Editing a nanobody against a bacterial PilZ domain-containing protein

The target, a bacterial PilZ domain-containing protein: MSKKHTFTAMIQDVSAGGAFVEIPFDVEKAFGEKRPKVKATFEGVPYRGILSRMGTENHILIVLKNIREQIGKSAGDTIKVTVELDTEPRILELPKELIKELKKDKIAKTFFDTLSYSHQREYVLWINEAKKEETRLKTCYENN

The starting nanobody: EVQLVESGGGLVQAGGSLRLSCVASGISISKRWMAWYRQPPGNERDWVATINKNGVYYADSVKGRFTVSRDNAKNTLYLQMNSLEPEDTATYYCWDSKKRIWGQGTLVTVSS

The predicted pose of the binder on its target:
């Protein structure tokens, strides 16, 4: 079964203000997927995300700004990281309008299904904010 | 053609030390992402340590006992193994991440 990996890694930044750590082992061999969903900790702080290659030979894991602030670390600092495969189902409650439109439009359905949980959640949050602004019709068209 | 050849394995008593070598040909190892893995008898291949341009990473089970280094002039990657335990018994493999190739392995046996 999936093994929990524990290692230390330096936080690296990119020019756009993001940060990440390198995953030092072969992710595809360890987890059987090119973009596995993982449960991680950074200095003990939990994070659920996706391991991916960002134009690099190695997989990386994003270290969000709020996590960096929570653990008091920044780019250049070394942190303790744990990573294991996330096998827990993530159930995202979709707005009824989105469900209806996805049933009608296979292209939109395929696109939505290829998004990560986080990106799907961003769409759901965006739709919910649009409902507060009474823009239902526009929201339905944009999700097609 | 890229080849990796491991050597330096053998029989050693618990508490002892060994230094493994991985001689590369067809590539330059300088700044390259390379790793050591090991396969205990009857078990899966486990990650041990990685070296790349940013530094060296170790599995928690070997941190403080194993050291990875490289000699660019000899195009050779090393694994210094100290304070060996019977649980370190395995075939050790050198791995190149870019070409995704393995060497043939070198057997390390640690007796109690």
């Amino acid at each position: 079964m999936s093994k929990k990996h524990t290692f230390t890694a330096m936080i690296q930044d990119v020019s756009a203000g993001g940060a990440f750590v390198e995953i030092p082992f072969d992710v595809e061999k360890a987890f059987g997927e090119k973009r596995p969903k993982v449960k991680a900790t950074f200095e003990g702080v939990p994070y659920r995300g996706i391991l991916s290659r960002m134009g690099t030979e190695n997989h990386i894991l994003i270290v969000l700004k709020n996590i960096r602030e929570q653990i008091g670390k920044s780019a250049g600092d070394t942190i303790k990281v744990t990573v294991e495969l996330d096998t827990e189902p993530r159930i995202l409650e979709l707005p009824k309008e989105l469900i209806k439109e996805l049933k009608k439009d296979k292209i939109a359905k395929t696109f939505f299904d290829t998004l990560s949980y986080s990106h799907q959640r961003e769409y759901v949050l965006w739709i919910n904010e649009a409902k507060k602004e009474e823009t239902r019709l526009k929201t339905c068209y944009e999700n097609n | 053609e890229v080849q990796l050849v491991e050597s330096g394995g053998g029989l050693v008593q618990a508490g002892g030390s060994l230094r493994l070598s991985c001689v590369a040909s067809g590539i330059s190892i300088s700044k390259r992402w390379m790793a050591w893995y090991r396969q205990p008898p009857g078990n899966e291949r486990d990650w041990v340590a990685t070296i790349n341009k940013n530094g060296v990473y170790y599995a928690d089970s070997v941190k403080g006992r194993f050291t990875v280094s490289r000699d660019n002039a000899k195009n050779t990657l090393y694994l210094q193994m100290n304070s060996l335990e019977p649980e370190d018994t395995a075939t050790y493999y050198c791995w190149d991440s870019k070409k995704r190739i393995w060497g043939q392995g070198t057997l390390v046996t640690v007796s109690s």

The target site combined strand residues, including Phe7, Ala9 and Glu22, with a loop running through Pro24, Phe25 and Asp26, helical Lys29, and another loop carrying Glu57 and Asn58. Both chains are numbered sequentially, without an antibody numbering scheme. All structures and binding effects here were computed, and only experiments could confirm them.

The first mutant changed the binder's lysine 98 to arginine, and computed binding went up. In CDR3, Lys98 had made no lasting contact, whereas arginine formed a salt bridge with the target's Glu57, probably helped by its longer reach and broad charged tip. This mutant became the current lead.

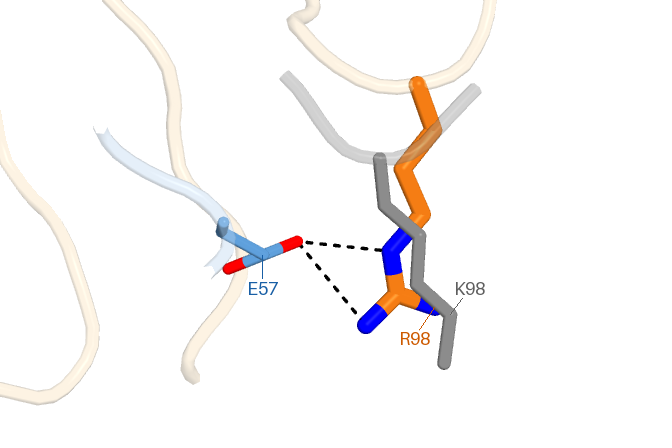
Lysine 98 to arginine beside Glu57, with the old side chain gray, the new one orange and target residues blue. Only one of the repeated predictions is pictured each time, with dashes for its possible hydrogen bonds; a bond that most other predictions lack is treated as absent in the text.

Changing arginine 100 to glutamine, also in CDR3, sent computed binding sharply down. Arg100 had formed a salt bridge with the target's Asp26, despite lying near the target's positive Arg53. The mutant had no reliable docked arrangement, suggesting that a neutral amide could not replace that charge pair.

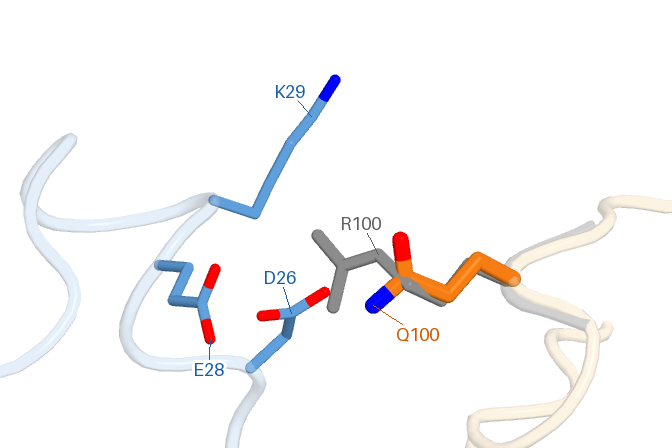
Arginine 100 to glutamine, overlaid on the earlier pose, near target Asp26, Glu28 and Lys29.

The next mutant combined tryptophan 33 to glycine, tyrosine 57 to leucine and tyrosine 58 to valine. Computed binding dropped steeply. In CDR1, Trp33 had rested against the target's Phe25, Asp26, Glu57 and Asn58. In CDR2, Tyr57 had covered the target's Ala9, Glu22 and Pro24 and hydrogen-bonded to Glu22, while Tyr58 only grazed the target. No dependable complex emerged, and the loss could not be assigned to one edit.

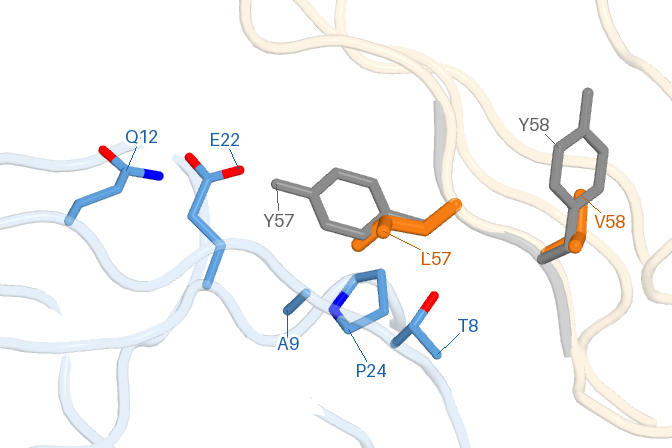
Tyrosine 57 to leucine and tyrosine 58 to valine, overlaid on the earlier pose, near target Ala9, Glu22 and Pro24.

With asparagine 52 to serine, computed binding went down. This CDR2 asparagine had hydrogen-bonded to the target's Glu22 and Asn58, but serine merely brushed Glu22. The binder's Trp33 and Trp47 gained contacts with the target's Pro24, apparently too little to repay the lost bonds.

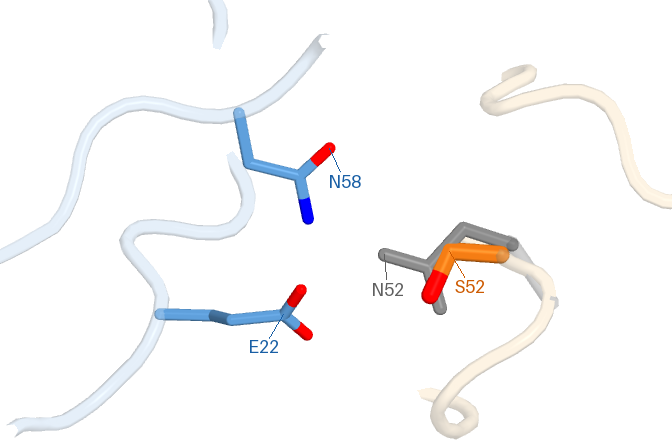
Asparagine 52 to serine beside target Glu22 and Asn58.

Tyrosine 57 to methionine brought a large fall in computed binding and left the binder's placement uncertain. A flexible methionine offers neither the flat ring that had lain over the target's Ala9 and Pro24 nor the hydroxyl that had bonded to Glu22, and both may have mattered.

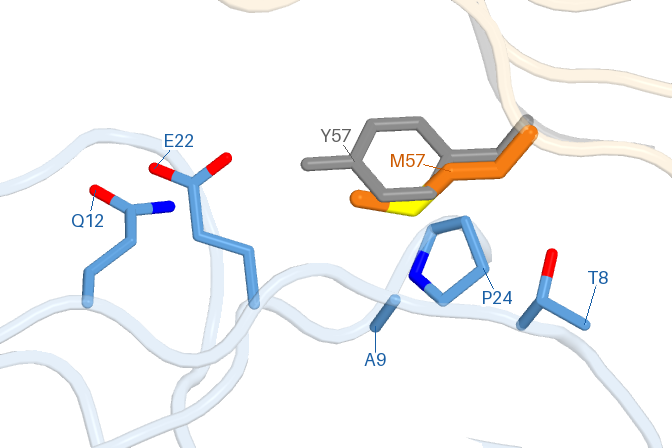
Tyrosine 57 to methionine near target Ala9, Glu22 and Pro24.

After serine 97 to glutamine in CDR3, computed binding rose. Serine had only skimmed the target's Glu57, while the longer glutamine hydrogen-bonded to Asp26, a plausible source of the gain. Elsewhere, the binder's Trp33 packed against the target's Pro24 and Trp47 bonded to that proline's backbone. The binder's Asn52 lost its bond to Asn58, and Trp95 its packing against Asp26. The current lead now carried Gln97 and Arg98.

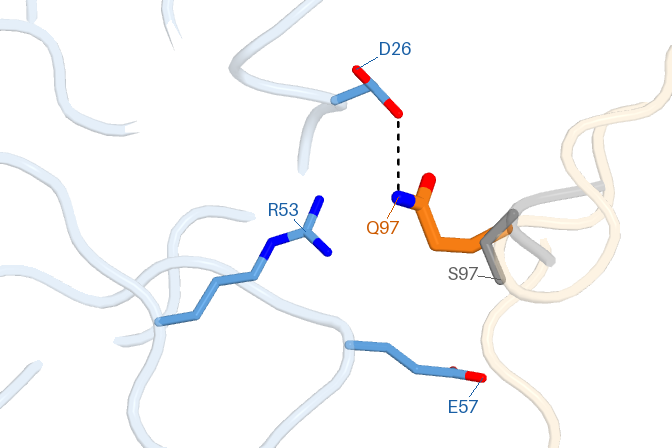
Serine 97 to glutamine among target Asp26, Arg53 and Glu57.

Tyrosine 58 to tryptophan left computed binding about level. Both rings made only glancing contact with the target's Thr6 and Phe7, so the extra bulk seemed to have little to act on. The current lead kept tyrosine.

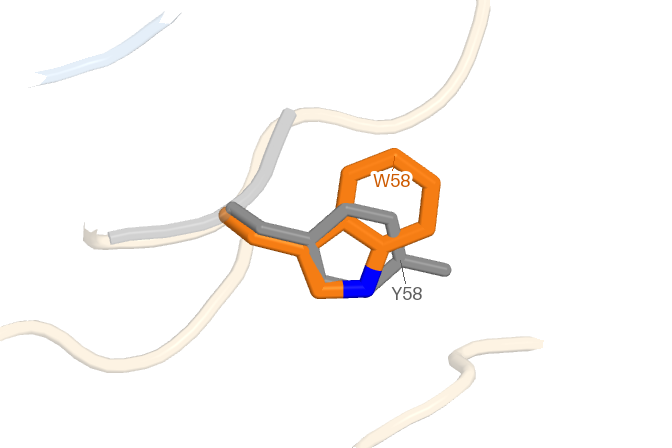
Tyrosine 58 to tryptophan, with no target residue near enough to draw.

Tryptophan 33 to histidine, threonine 50 to tyrosine and glutamine 97 to lysine came together, and computed binding went far down. The edits replaced Trp33's packing surface, Gln97's bond to the target's Asp26, and a small CDR2 threonine that had nestled against the target's Pro24 and bonded to its backbone. With no trustworthy model of the complex, their separate effects remained unknown.

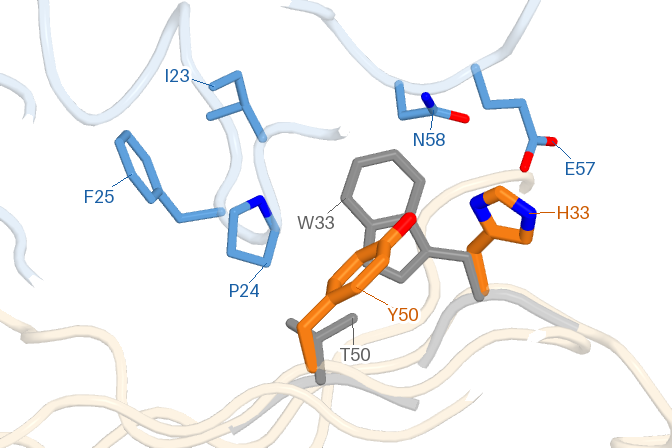
Tryptophan 33 to histidine and threonine 50 to tyrosine, overlaid on the earlier pose, near target Pro24, Phe25, Glu57 and Asn58.

Tryptophan 33 to serine pushed computed binding up. The large ring had leaned on the target's Pro24, Phe25, Glu57 and Asn58. Serine still packed against Glu57, bonded to it through backbone, and hydrogen-bonded to Asn58. The binder's Trp95 regained Asp26 and Gln97 packed against Glu57, although the binder's Asp60 lost a backbone bond with the target's Thr6. This polar loop seemed to suit a small hydrogen-bonding residue better than bulk, and Ser33 joined the current lead.

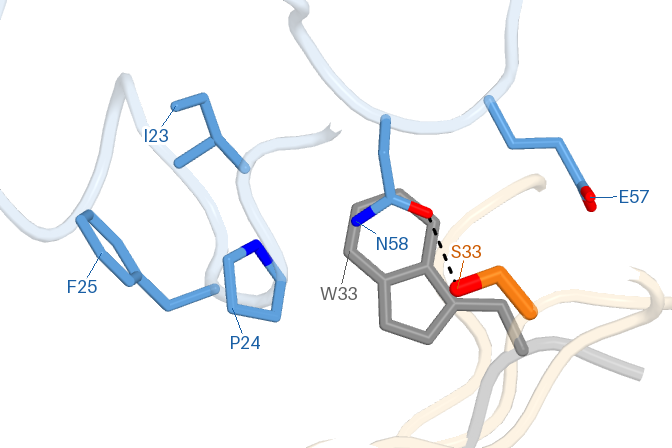
Tryptophan 33 to serine near target Pro24, Phe25, Glu57 and Asn58.

For tyrosine 57 to arginine, computed binding fell heavily, and no convincing binding mode was found. Arginine might have paired with the target's Glu22, but a charged, flexible chain was probably a poor substitute for a ring against nonpolar Ala9 and Pro24.

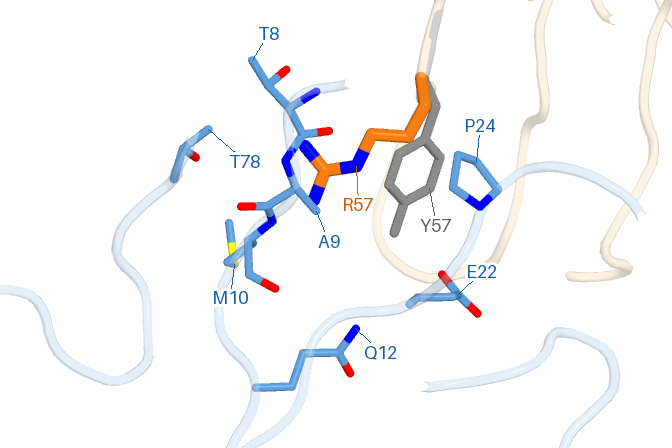
Tyrosine 57 to arginine, overlaid on the earlier pose, near target Ala9, Glu22 and Pro24.

Another mutant joined arginine 32 to asparagine, arginine 98 to alanine and arginine 100 to glutamine. Computed binding went down by a wide margin. Arg32 in CDR1 had scarcely met the target's Glu57, but Arg98 and Arg100 had held salt bridges to Glu57 and Asp26, respectively. The complex could not be modelled reliably. The edit at 100 had been very costly alone, so this result revealed little about the other two.

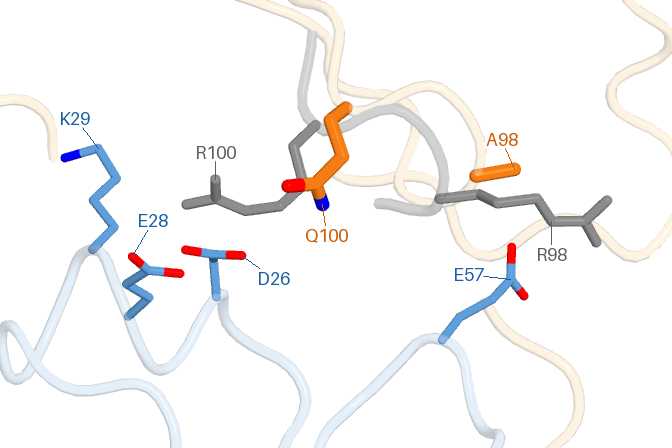
Arginine 100 to glutamine and arginine 98 to alanine, overlaid on the earlier pose, near target Asp26 and Glu57.

Lysine 31 to glycine, asparagine 52 to threonine and lysine 53 to serine together raised computed binding. Position 31 in CDR1 stayed on the fringe of the target's Glu57, and position 53 in CDR2 still had no persistent contact. Unlike the earlier serine, Thr52 kept a hydrogen bond to the target's Glu22 and also packed against it, perhaps aided by its methyl group. The binder's Asn54 gained packing against the target's Gln12. No edit could be credited alone, and all three entered the current lead.

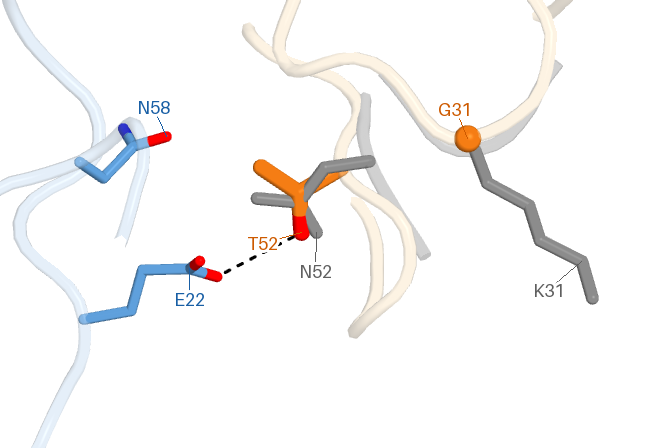
Asparagine 52 to threonine and lysine 31 to glycine, with target Glu22 and Asn58.

Threonine 50 to phenylalanine drove computed binding far down and gave no settled placement. Phenylalanine lacks the hydroxyl to bond to the backbone of the target's Pro24, and its ring probably crowded this close contact. The earlier mutant containing Tyr50 fitted that reading.

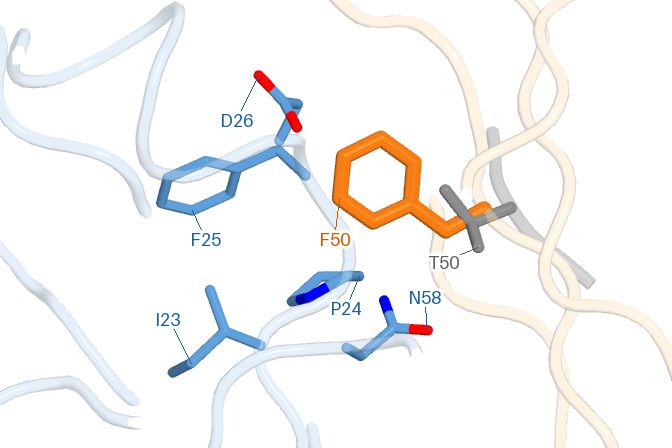
Threonine 50 to phenylalanine, overlaid on the earlier pose, near target Pro24, Phe25 and Asp26.

Tyrosine 57 to phenylalanine lowered computed binding. The ring still packed against the target's Ala9, Glu22 and Pro24, but the hydroxyl's bond to Glu22 disappeared, as did that of the binder's Asn54. The loss was milder than with methionine or arginine, suggesting that the ring held the binder in place while the hydroxyl added to its grip.

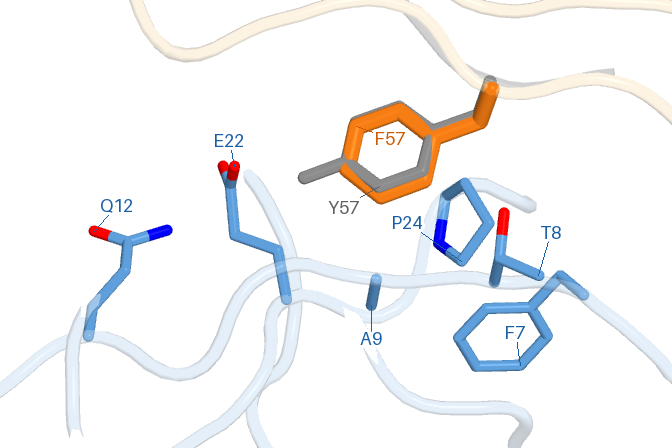
Tyrosine 57 to phenylalanine near target Ala9, Glu22 and Pro24.

With tryptophan 95 to asparagine in CDR3, computed binding dropped a long way. Tryptophan had lain against the target's Asp26 and Lys29, whereas asparagine held no stable contact. The binder's Gln97 traded Asp26 and Glu57 for bonds to Asn58 and the Pro24 backbone, and Trp47 lost its own bond to that backbone. The binder's Asp96 also came near the like-charged Glu57. The large ring had apparently supported the surrounding contacts too.

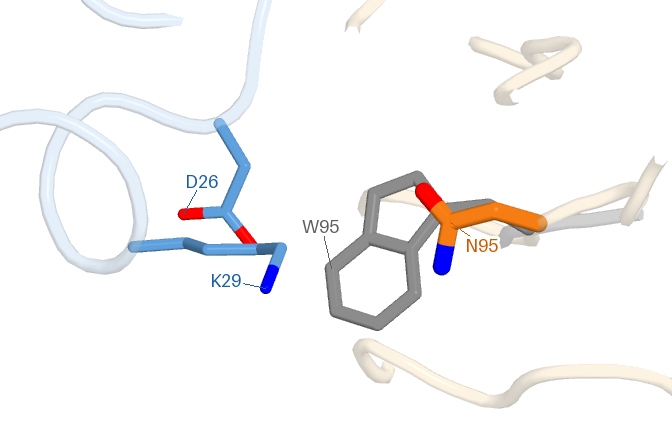
Tryptophan 95 to asparagine beside target Asp26 and Lys29.

The best design carried Gly31, Ser33, Thr52, Ser53, Gln97 and Arg98. Its computed binding was far above that of the starting nanobody, and its interface was predicted with confidence.

Its sequence: EVQLVESGGGLVQAGGSLRLSCVASGISISGRSMAWYRQPPGNERDWVATITSNGVYYADSVKGRFTVSRDNAKNTLYLQMNSLEPEDTATYYCWDQRKRIWGQGTLVTVSS

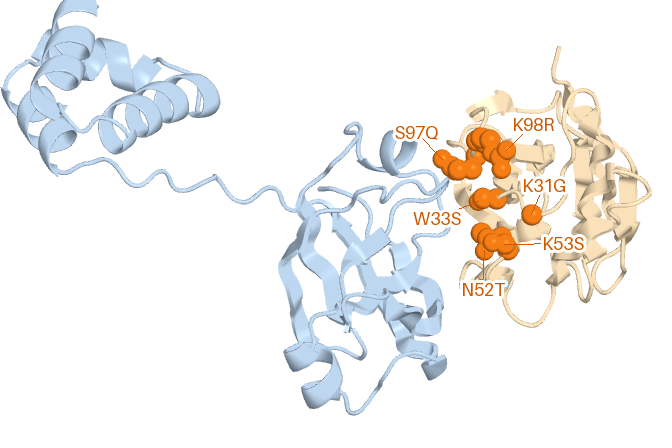
The whole final complex, with the target pale blue, the binder pale orange and the side chains that differ from the start as orange spheres.

Against this target, the predictions favored polar partners for the acidic residues: binder Arg100 and Gln97 for Asp26, Arg98 for Glu57, and Thr52 and Asn54 for Glu22. They favored a small, hydrogen-bonding Ser33 beside the target's Glu57 and Asn58, and a compact Thr50 against its Pro24. Rings were preferred at binder position 57, where tyrosine supplied both packing and a hydroxyl, and at 95, where tryptophan covered Asp26 and Lys29. The binder's framework residues Tyr37, Trp47 and Trp102 also lined the modelled interface, though none was edited. The predictions argued against removing the charge at 100, putting a ring at 50, shrinking 52 to serine, or giving up the rings at 57 and 95.